Minibinder design against holo-[acyl-carrier-protein] synthase

The starting design is a 75-residue, three-helix minibinder modelled against holo-[acyl-carrier-protein] synthase from Actinomycetes. Its first helix provides most of the interface, the second leans on an aromatic patch, and the start of the third meets a target loop. All structures and binding outcomes here are computed, and none has been checked by experiment.

Target sequence: MTRLGVDVLGVDELSALLNRPWFRRFVYAEEEIATAADFGPTRAQEFLAGRFAGKEAVIKVLRLGVRAGVTPAQIAILRDPDGFPSVRLRGGAALRAAQLNIGAVHLSLAHKGNLVVAVAVATDAAEL

Starting design: MEEFSPREVFLLLDELIKKYEEAKKENPEKAKKIQEVLEKVIFKIEEMGKNPERLPELGKLGEILKKAIEEFKKQ

Structure prediction before any mutation:
Amino acid sequence: MTRLGVDVLGVDELSALLNRPWFRRFVYAEEEIATAADFGPTRAQEFLAGRFAGKEAVIKVLRLGVRAGVTPAQIAILRDPDGFPSVRLRGGAALRAAQLNIGAVHLSLAHKGNLVVAVAVATDAAEL
Amino acid sequence: MEEFSPREVFLLLDELIKKYEEAKKENPEKAKKIQEVLEKVIFKIEEMGKNPERLPELGKLGEILKKAIEEFKKQ
Repeated sequence: MTRLGVDVLGVDELSALLNRPWFRRFVYAEEEIATAADFGPTRAQEFLAGRFAGKEAVIKVLRLGVRAGVTPAQIAILRDPDGFPSVRLRGGAALRAAQLNIGAVHLSLAHKGNLVVAVAVATDAAEL
Repeated sequence: MEEFSPREVFLLLDELIKKYEEAKKENPEKAKKIQEVLEKVIFKIEEMGKNPERLPELGKLGEILKKAIEEFKKQ
């Protein structure tokens, strides 16, 4: 069974929070923070807003809501060798995916003007 | 019964921080009141980061933030 999650976020909707170290540590994986550190302020804001929207789309796929032991940082949105988003689930998020029999989560991010659109698709793990 | 999602809480927090920054320029007494709410909320979120088992409490902050935004909407 295929599961789908969508999120839309204005690039500037988190502008007061994105620069705060506590917020970054709470929401983002270390790899995401490191990638943003290589960018200038405008590009970093776009990147981090996009990753936030991506995490929200994945959260919907995982039917997580607010759940003890699961943080947005556990949904790491890395880059594959071609530069496209690659989702890696860790800790409580990975356990939730296993509970739902999810084999893989795929993510696409797009910018439309001031908006970021994130689409996450999960497929079930193969049964033997 | 509907609780606030993490997304909703963070968007409300971002809005209240922007109201604080505006108030700093024009109304120091209002800014101080907003700052007190922000400090309490941010402290609780930082505690949840240290102890993720408390993350369900995050949704409870949404009502606090929503009420603060309404209270400081006009002045």

On the first helix, Arg7 pairs with the target's Asp7, Phe10 sits among hydrophobic residues, and Asp14 hydrogen-bonds to the target's backbone. The second helix covers the target's Trp22 and Phe26, while binder residues 52, 55 and 56 line the target loop around Gly69. Every edit is in the binder, and each variant is compared with the parent sequence, the best design up to that point.

Glu3→Leu, Arg7→Glu and Ile17→Ala together weaken predicted binding, and the variant has no reliable pose. In the parent, Arg7 forms a salt bridge with the target's Asp7 and lies against its Glu56, so a glutamate here probably meets repulsion. Alanine also offers less surface to the target's Ala16 and Leu17, and the effects cannot be separated.

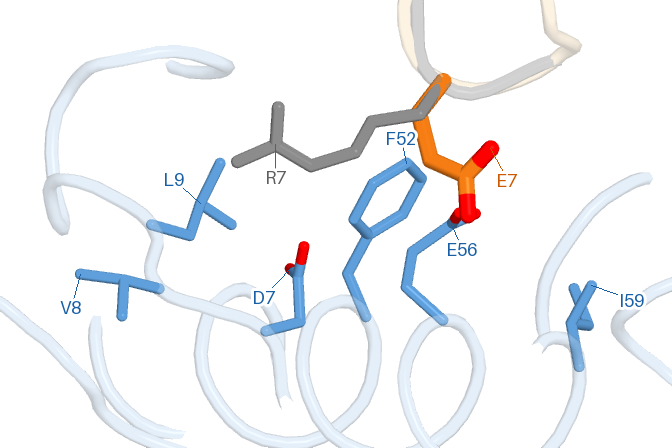
Arg7→Glu laid onto the parent's pose near the target's Asp7 and Glu56, with the old side chain gray, the new one orange and target residues blue. Here and below, any dashes link polar atoms that lie close in one sampled model; the text goes by what most predictions agree on, which may be fewer bonds.

Arg7→Gln with Leu55→Ala is unfavorable in the prediction, again without a settled pose. Glutamine can donate hydrogen bonds but has no charge to offer the target's Asp7. Alanine is probably too short to replace the leucine's packing on the target's Phe26, Val70 and Thr71.

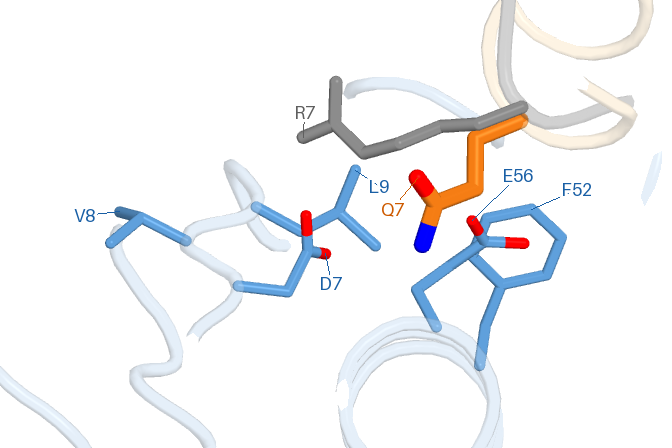
Arg7→Gln laid onto the parent's pose beside the target's Asp7, Val8 and Glu56.

Predicted binding after Phe4→Tyr is worse than that of the parent sequence, and the placement becomes uncertain. Phe4 lies in the opening loop and only grazes the target's Val66, so the contacts do not explain why an added hydroxyl matters.

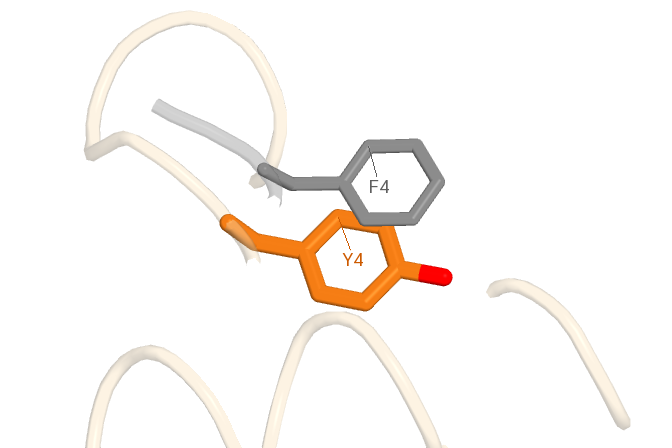
Phe4→Tyr, with no target residue near enough to be drawn.

Glu3→Asn, Ile17→Val and Glu53→Asp weaken the modelled association, leaving no dependable pose. Both glutamates sit in loops and hardly reach the target. Ile17 packs against the target's Ala16 and Leu17, so its shortening is a plausible cause, though not an isolated one.

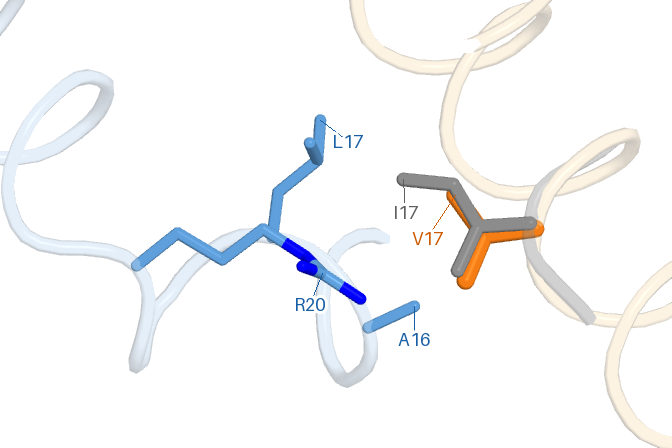
Ile17→Val laid onto the parent's pose near the target's Ala16, Leu17 and Arg20.

With Asp14→Val and Pro52→Asp, predicted binding is impaired and the pose is unresolved. Asp14 hydrogen-bonds to the backbone of the target's Ser15, Ala16 and Leu17, which a valine side chain cannot do. Aspartate at 52 also puts a charge where the proline ring rests on the target's Gly69 and Thr71.

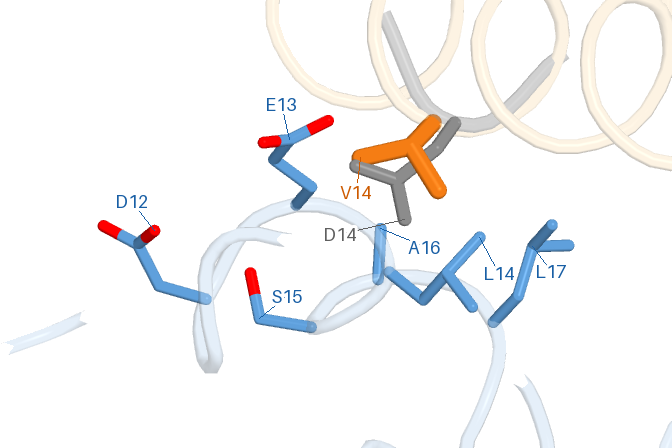
Asp14→Val laid onto the parent's pose along the target's Asp12 to Leu17.

For Pro6→Val, Arg7→Lys and Glu63→Asp, the computed call is improved binding, and this variant becomes the parent. Lysine keeps the salt bridge to the target's Asp7 and the hydrogen bond to its Val8 backbone, and the main chain at 7 now bonds to the target's Glu56. Val6 trades the proline's packing on the target's Val66 for light contacts nearby, while Phe10 gains the target's Trp22. Position 63 has no steady contact. Unlike proline, valine has a backbone NH, which may help the helix start settle, but no edit can be credited alone.

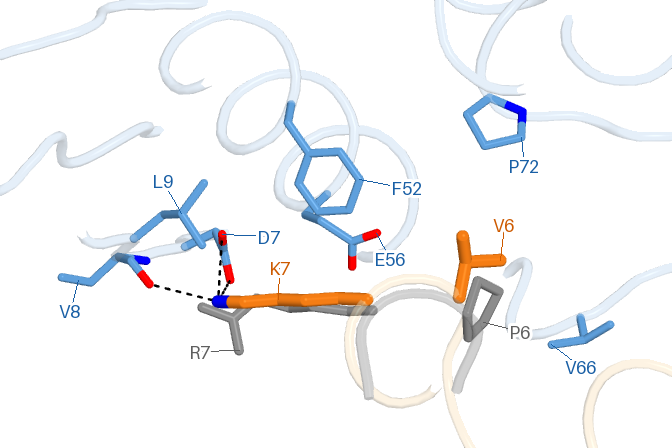
Arg7→Lys and Pro6→Val with the target's Asp7, Glu56, Val66 and Pro72.

Pro52→His greatly weakens predicted binding, and no trustworthy pose remains. Pro52 makes a backbone-to-backbone hydrogen bond with the target's Gly69 and packs on its Gly69 and Thr71. The compact, rigid ring probably holds the binder's loop in shape for this close approach.

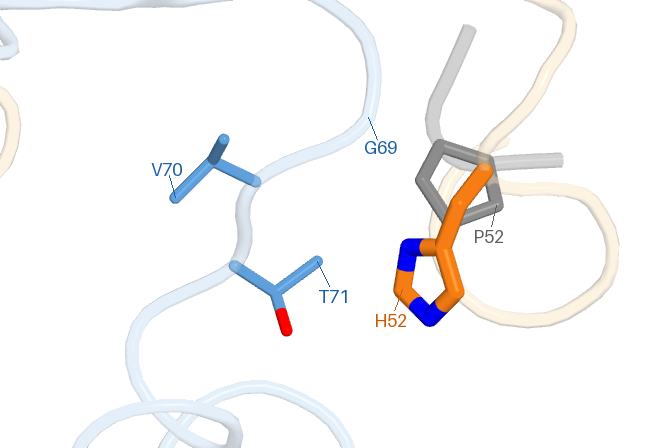
Pro52→His laid onto the parent's pose by the target's Gly69, Val70 and Thr71.

Leu55→Met is strongly favorable in the prediction and is carried forward. Methionine keeps the leucine's contacts with the target's Phe26, Val70 and Thr71, and in this model also reaches its Val66. A longer, unbranched hydrophobic chain seems to fit this site better.

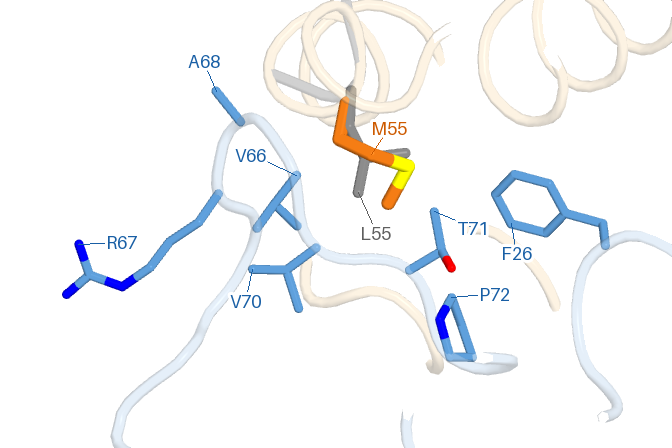
Leu55→Met among the target's Phe26, Val66, Val70 and Thr71.

After Asp14→Asn, Glu46→Lys and Phe72→Tyr, modelled binding is far worse than the parent's, with no secure pose. Position 14 changes its hydrogen-bonding group, and lysine cannot keep the salt bridge that Glu46 makes with the target's Arg25. Phe72 has no steady target contact, so any effect there may act through the binder's fold. This variant alone cannot assign the loss.

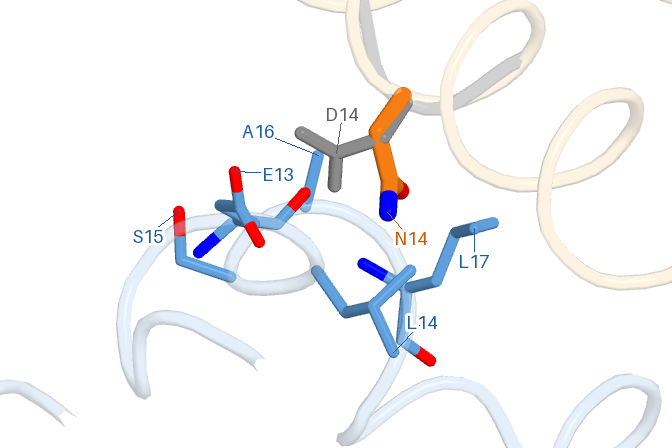
Asp14→Asn laid onto the parent's pose beside the target's Glu13 to Leu17.

Ile45→Leu, Glu46→Lys and Met48→Ile strengthen the predicted association, and all three are kept. Leu45 stays on the target's Trp22 but leaves its Phe26, which Ile48 now packs against where methionine only brushed it. Lys46 still lies on the tryptophan, and Phe10 loses the target's Phe52. The salt bridge to the target's Arg25 is gone, so it appears dispensable here; redistributed packing on the aromatic patch may compensate.

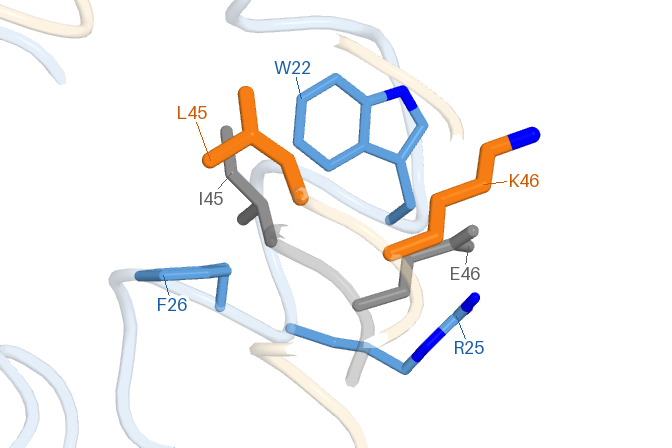
Ile45→Leu and Glu46→Lys with the target's Trp22, Arg25 and Phe26.

Asp14→Asn with Glu15→Lys enhances predicted binding and gives the next parent. Asn14 keeps the hydrogen bonds to the backbone of the target's Ser15 and Ala16, loses that to Leu17, and adds Asp12 and Glu13. An amide both donates and accepts, which likely suits this exposed backbone. Lys15 has no steady contact, though it may complement the nearby acidic residues, and Lys18 stops packing on the target's Ala16. With Asn14 and Lys46 both accommodated, suspicion for the earlier loss shifts to Phe72→Tyr, although the background differs.

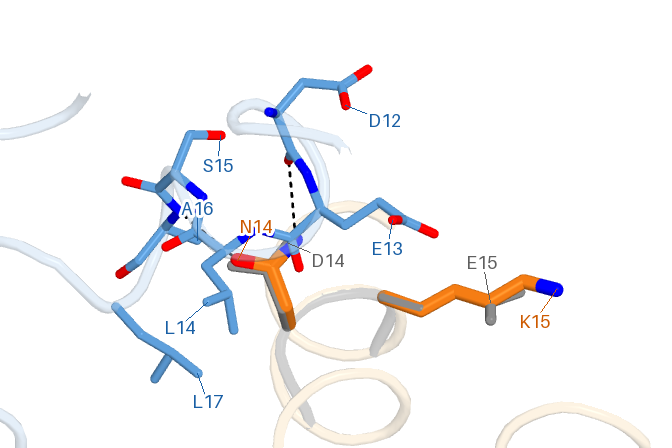
Asp14→Asn and Glu15→Lys along the target's Asp12 to Leu17.

For Ser5→Glu, Phe10→Trp and Leu58→Lys, the computed call is sharply weakened binding, without a clear pose. Phe10 sits among the target's Leu17, Trp22, Phe23, Phe26 and Val27, where an indole may be too large. The other edits put charges near the target's Val66, which Leu58 packs on and Ser5 skims.

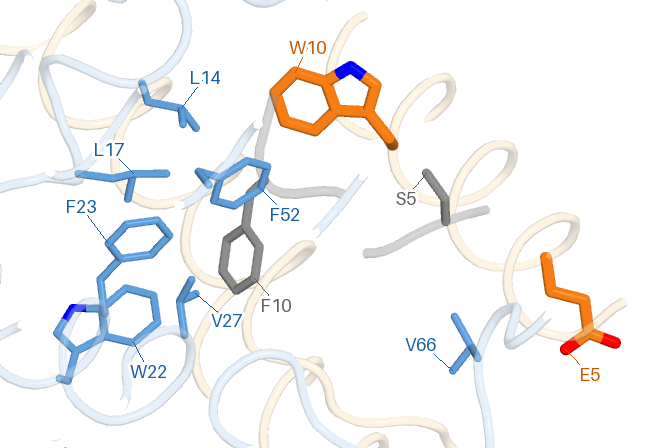
Phe10→Trp and Ser5→Glu laid onto the parent's pose, with the target's Leu17, Trp22, Phe23 and Val66.

Pro56→Ala weakens predicted binding by a large margin. Proline packs on the target's Arg67 and Ala68, whereas alanine makes only glancing contact. Pro52 also loses its packing on the target's Gly69, and Glu53 on its Ala68, suggesting that this proline positions the whole segment.

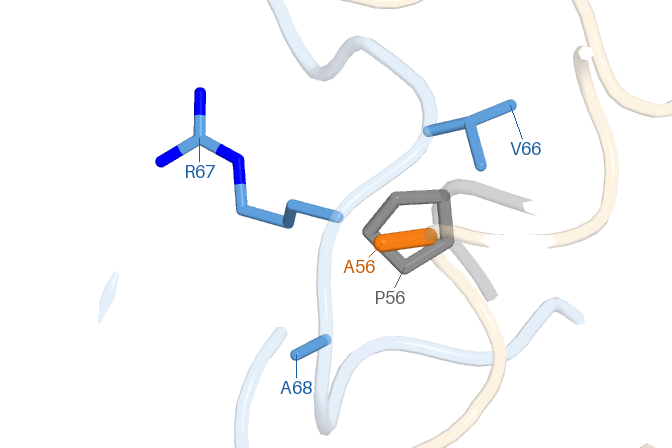
Pro56→Ala facing the target's Val66, Arg67 and Ala68.

Leu45→Lys with Glu53→Ala is strongly unfavorable in the model. Lysine still packs on the target's Trp22, but brings a charge to an aromatic patch, which may be costly. Ala53 gives up the glutamate's packing on the target's Ala68, and Leu58 loses the target's Val66.

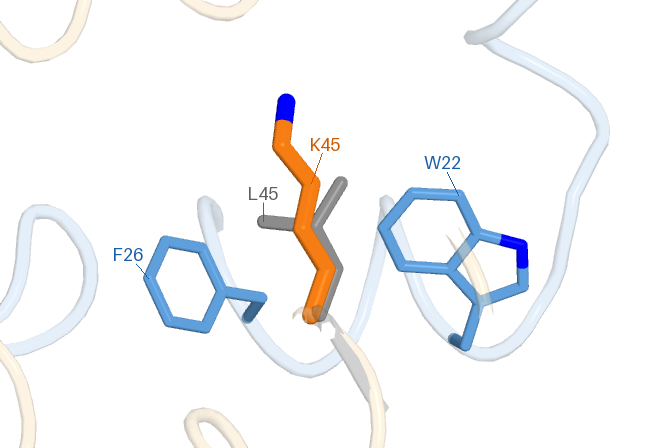
Leu45→Lys beside the target's Trp22 and Phe26.

Predicted binding after Ile17→Gly, Pro52→Ile and Met55→Leu falls far below the parent's, and the pose is uncertain. Glycine removes the side chain lying on the target's Ala16 and Leu17 and tends to destabilize helices. The other edits remove the proline at the target's Gly69 and reverse the earlier gain at 55, so all three could contribute.

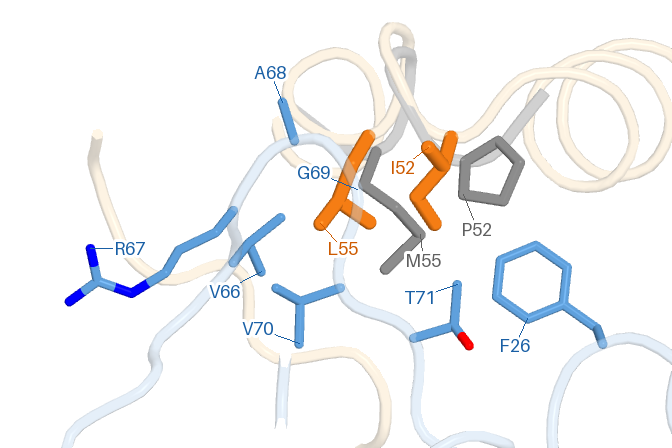
Met55→Leu and Pro52→Ile laid onto the parent's pose by the target's Phe26 and Val66 to Thr71.

Phe10→Leu and Pro56→Trp greatly weaken the modelled association. Leucine reaches the target's Phe23 and Phe52 but loses its Leu17, Trp22, Phe26 and Val27, apparently underfilling the pocket. Trp56, despite its size, scarcely meets the target loop. Met55 gains the target's Gly69, but Lys7 loses its hydrogen bond to the target's Glu56, as does Lys18 to the target's Asp12.

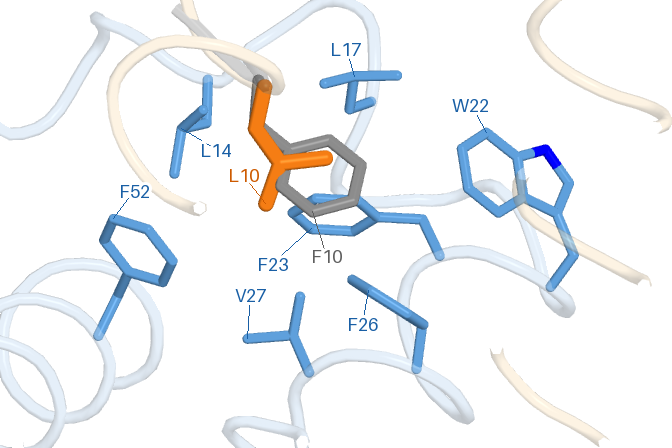
Phe10→Leu among the target's Leu17, Trp22, Phe23, Phe26 and Phe52.

Met55→Gln brings a severe predicted impairment, with no convincing pose. Glutamine is close to methionine in length, but presents a polar amide to the target's Phe26, Val70 and Thr71. Reach alone therefore seems insufficient without a nonpolar side chain.

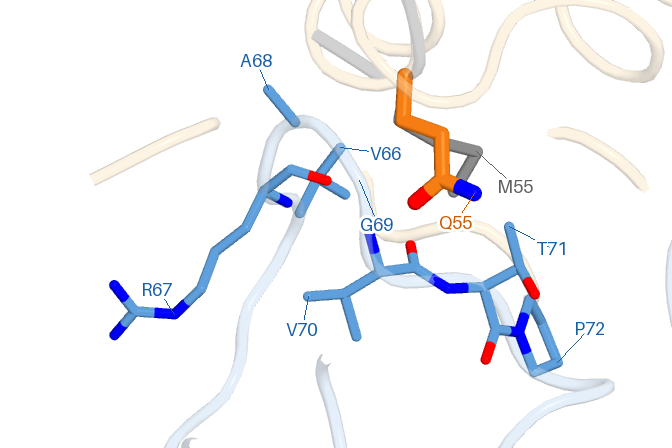
Met55→Gln laid onto the parent's pose along the target's Val66 to Pro72.

For Leu11→Ile, Leu13→Met and Pro56→Phe, the computed call is weakened binding. Ile11 keeps the target's Glu13 but loses its Leu14, while Met13 retains the packing on its Leu17 and Trp22. Phe56 only skims the target loop, and Glu53 loses the target's Ala68. New packing of Ile17 on the target's Arg20 and of Leu45 on its Phe26 does not appear to make up the difference.

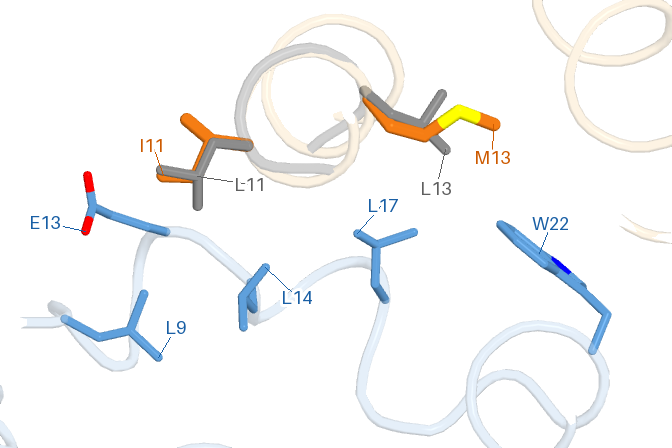
Leu11→Ile and Leu13→Met with the target's Glu13, Leu14, Leu17 and Trp22.

The best design overall carries Pro6→Val, Arg7→Lys, Asp14→Asn, Glu15→Lys, Ile45→Leu, Glu46→Lys, Met48→Ile, Leu55→Met and Glu63→Asp. It is predicted to bind far better than the starting design, with a confidently modelled interface.

Final design: MEEFSVKEVFLLLNKLIKKYEEAKKENPEKAKKIQEVLEKVIFKLKEIGKNPERMPELGKLGDILKKAIEEFKKQ

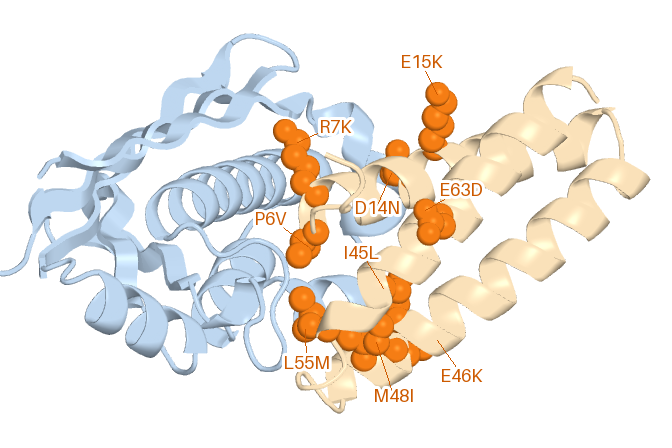
The final complex, target pale blue and binder pale orange, with side chains that differ from the start as orange spheres.

On the binder's first helix, the predictions favor a positive charge at 7 facing the target's Asp7 and Glu56, phenylalanine at 10 in the hydrophobic pocket, and a small hydrogen-bonding side chain at 14, with asparagine in the best design. They also favor aliphatic side chains at 11, 13 and 17 beside these anchors, and at 42, 45 and 48 over the target's Trp22 and Phe26. Against the target's Val66 to Thr71 loop, they favor methionine at 55 and prolines at 52 and 56, the preferences best supported by single edits.

The predictions argue against replacing either proline, making 55 short or polar, or putting tyrosine at 4. On weaker evidence from combined edits, they also disfavor losing the positive charge at 7, resizing Phe10, placing valine at 14, shrinking Ile17, or adding charge at 45 or 58.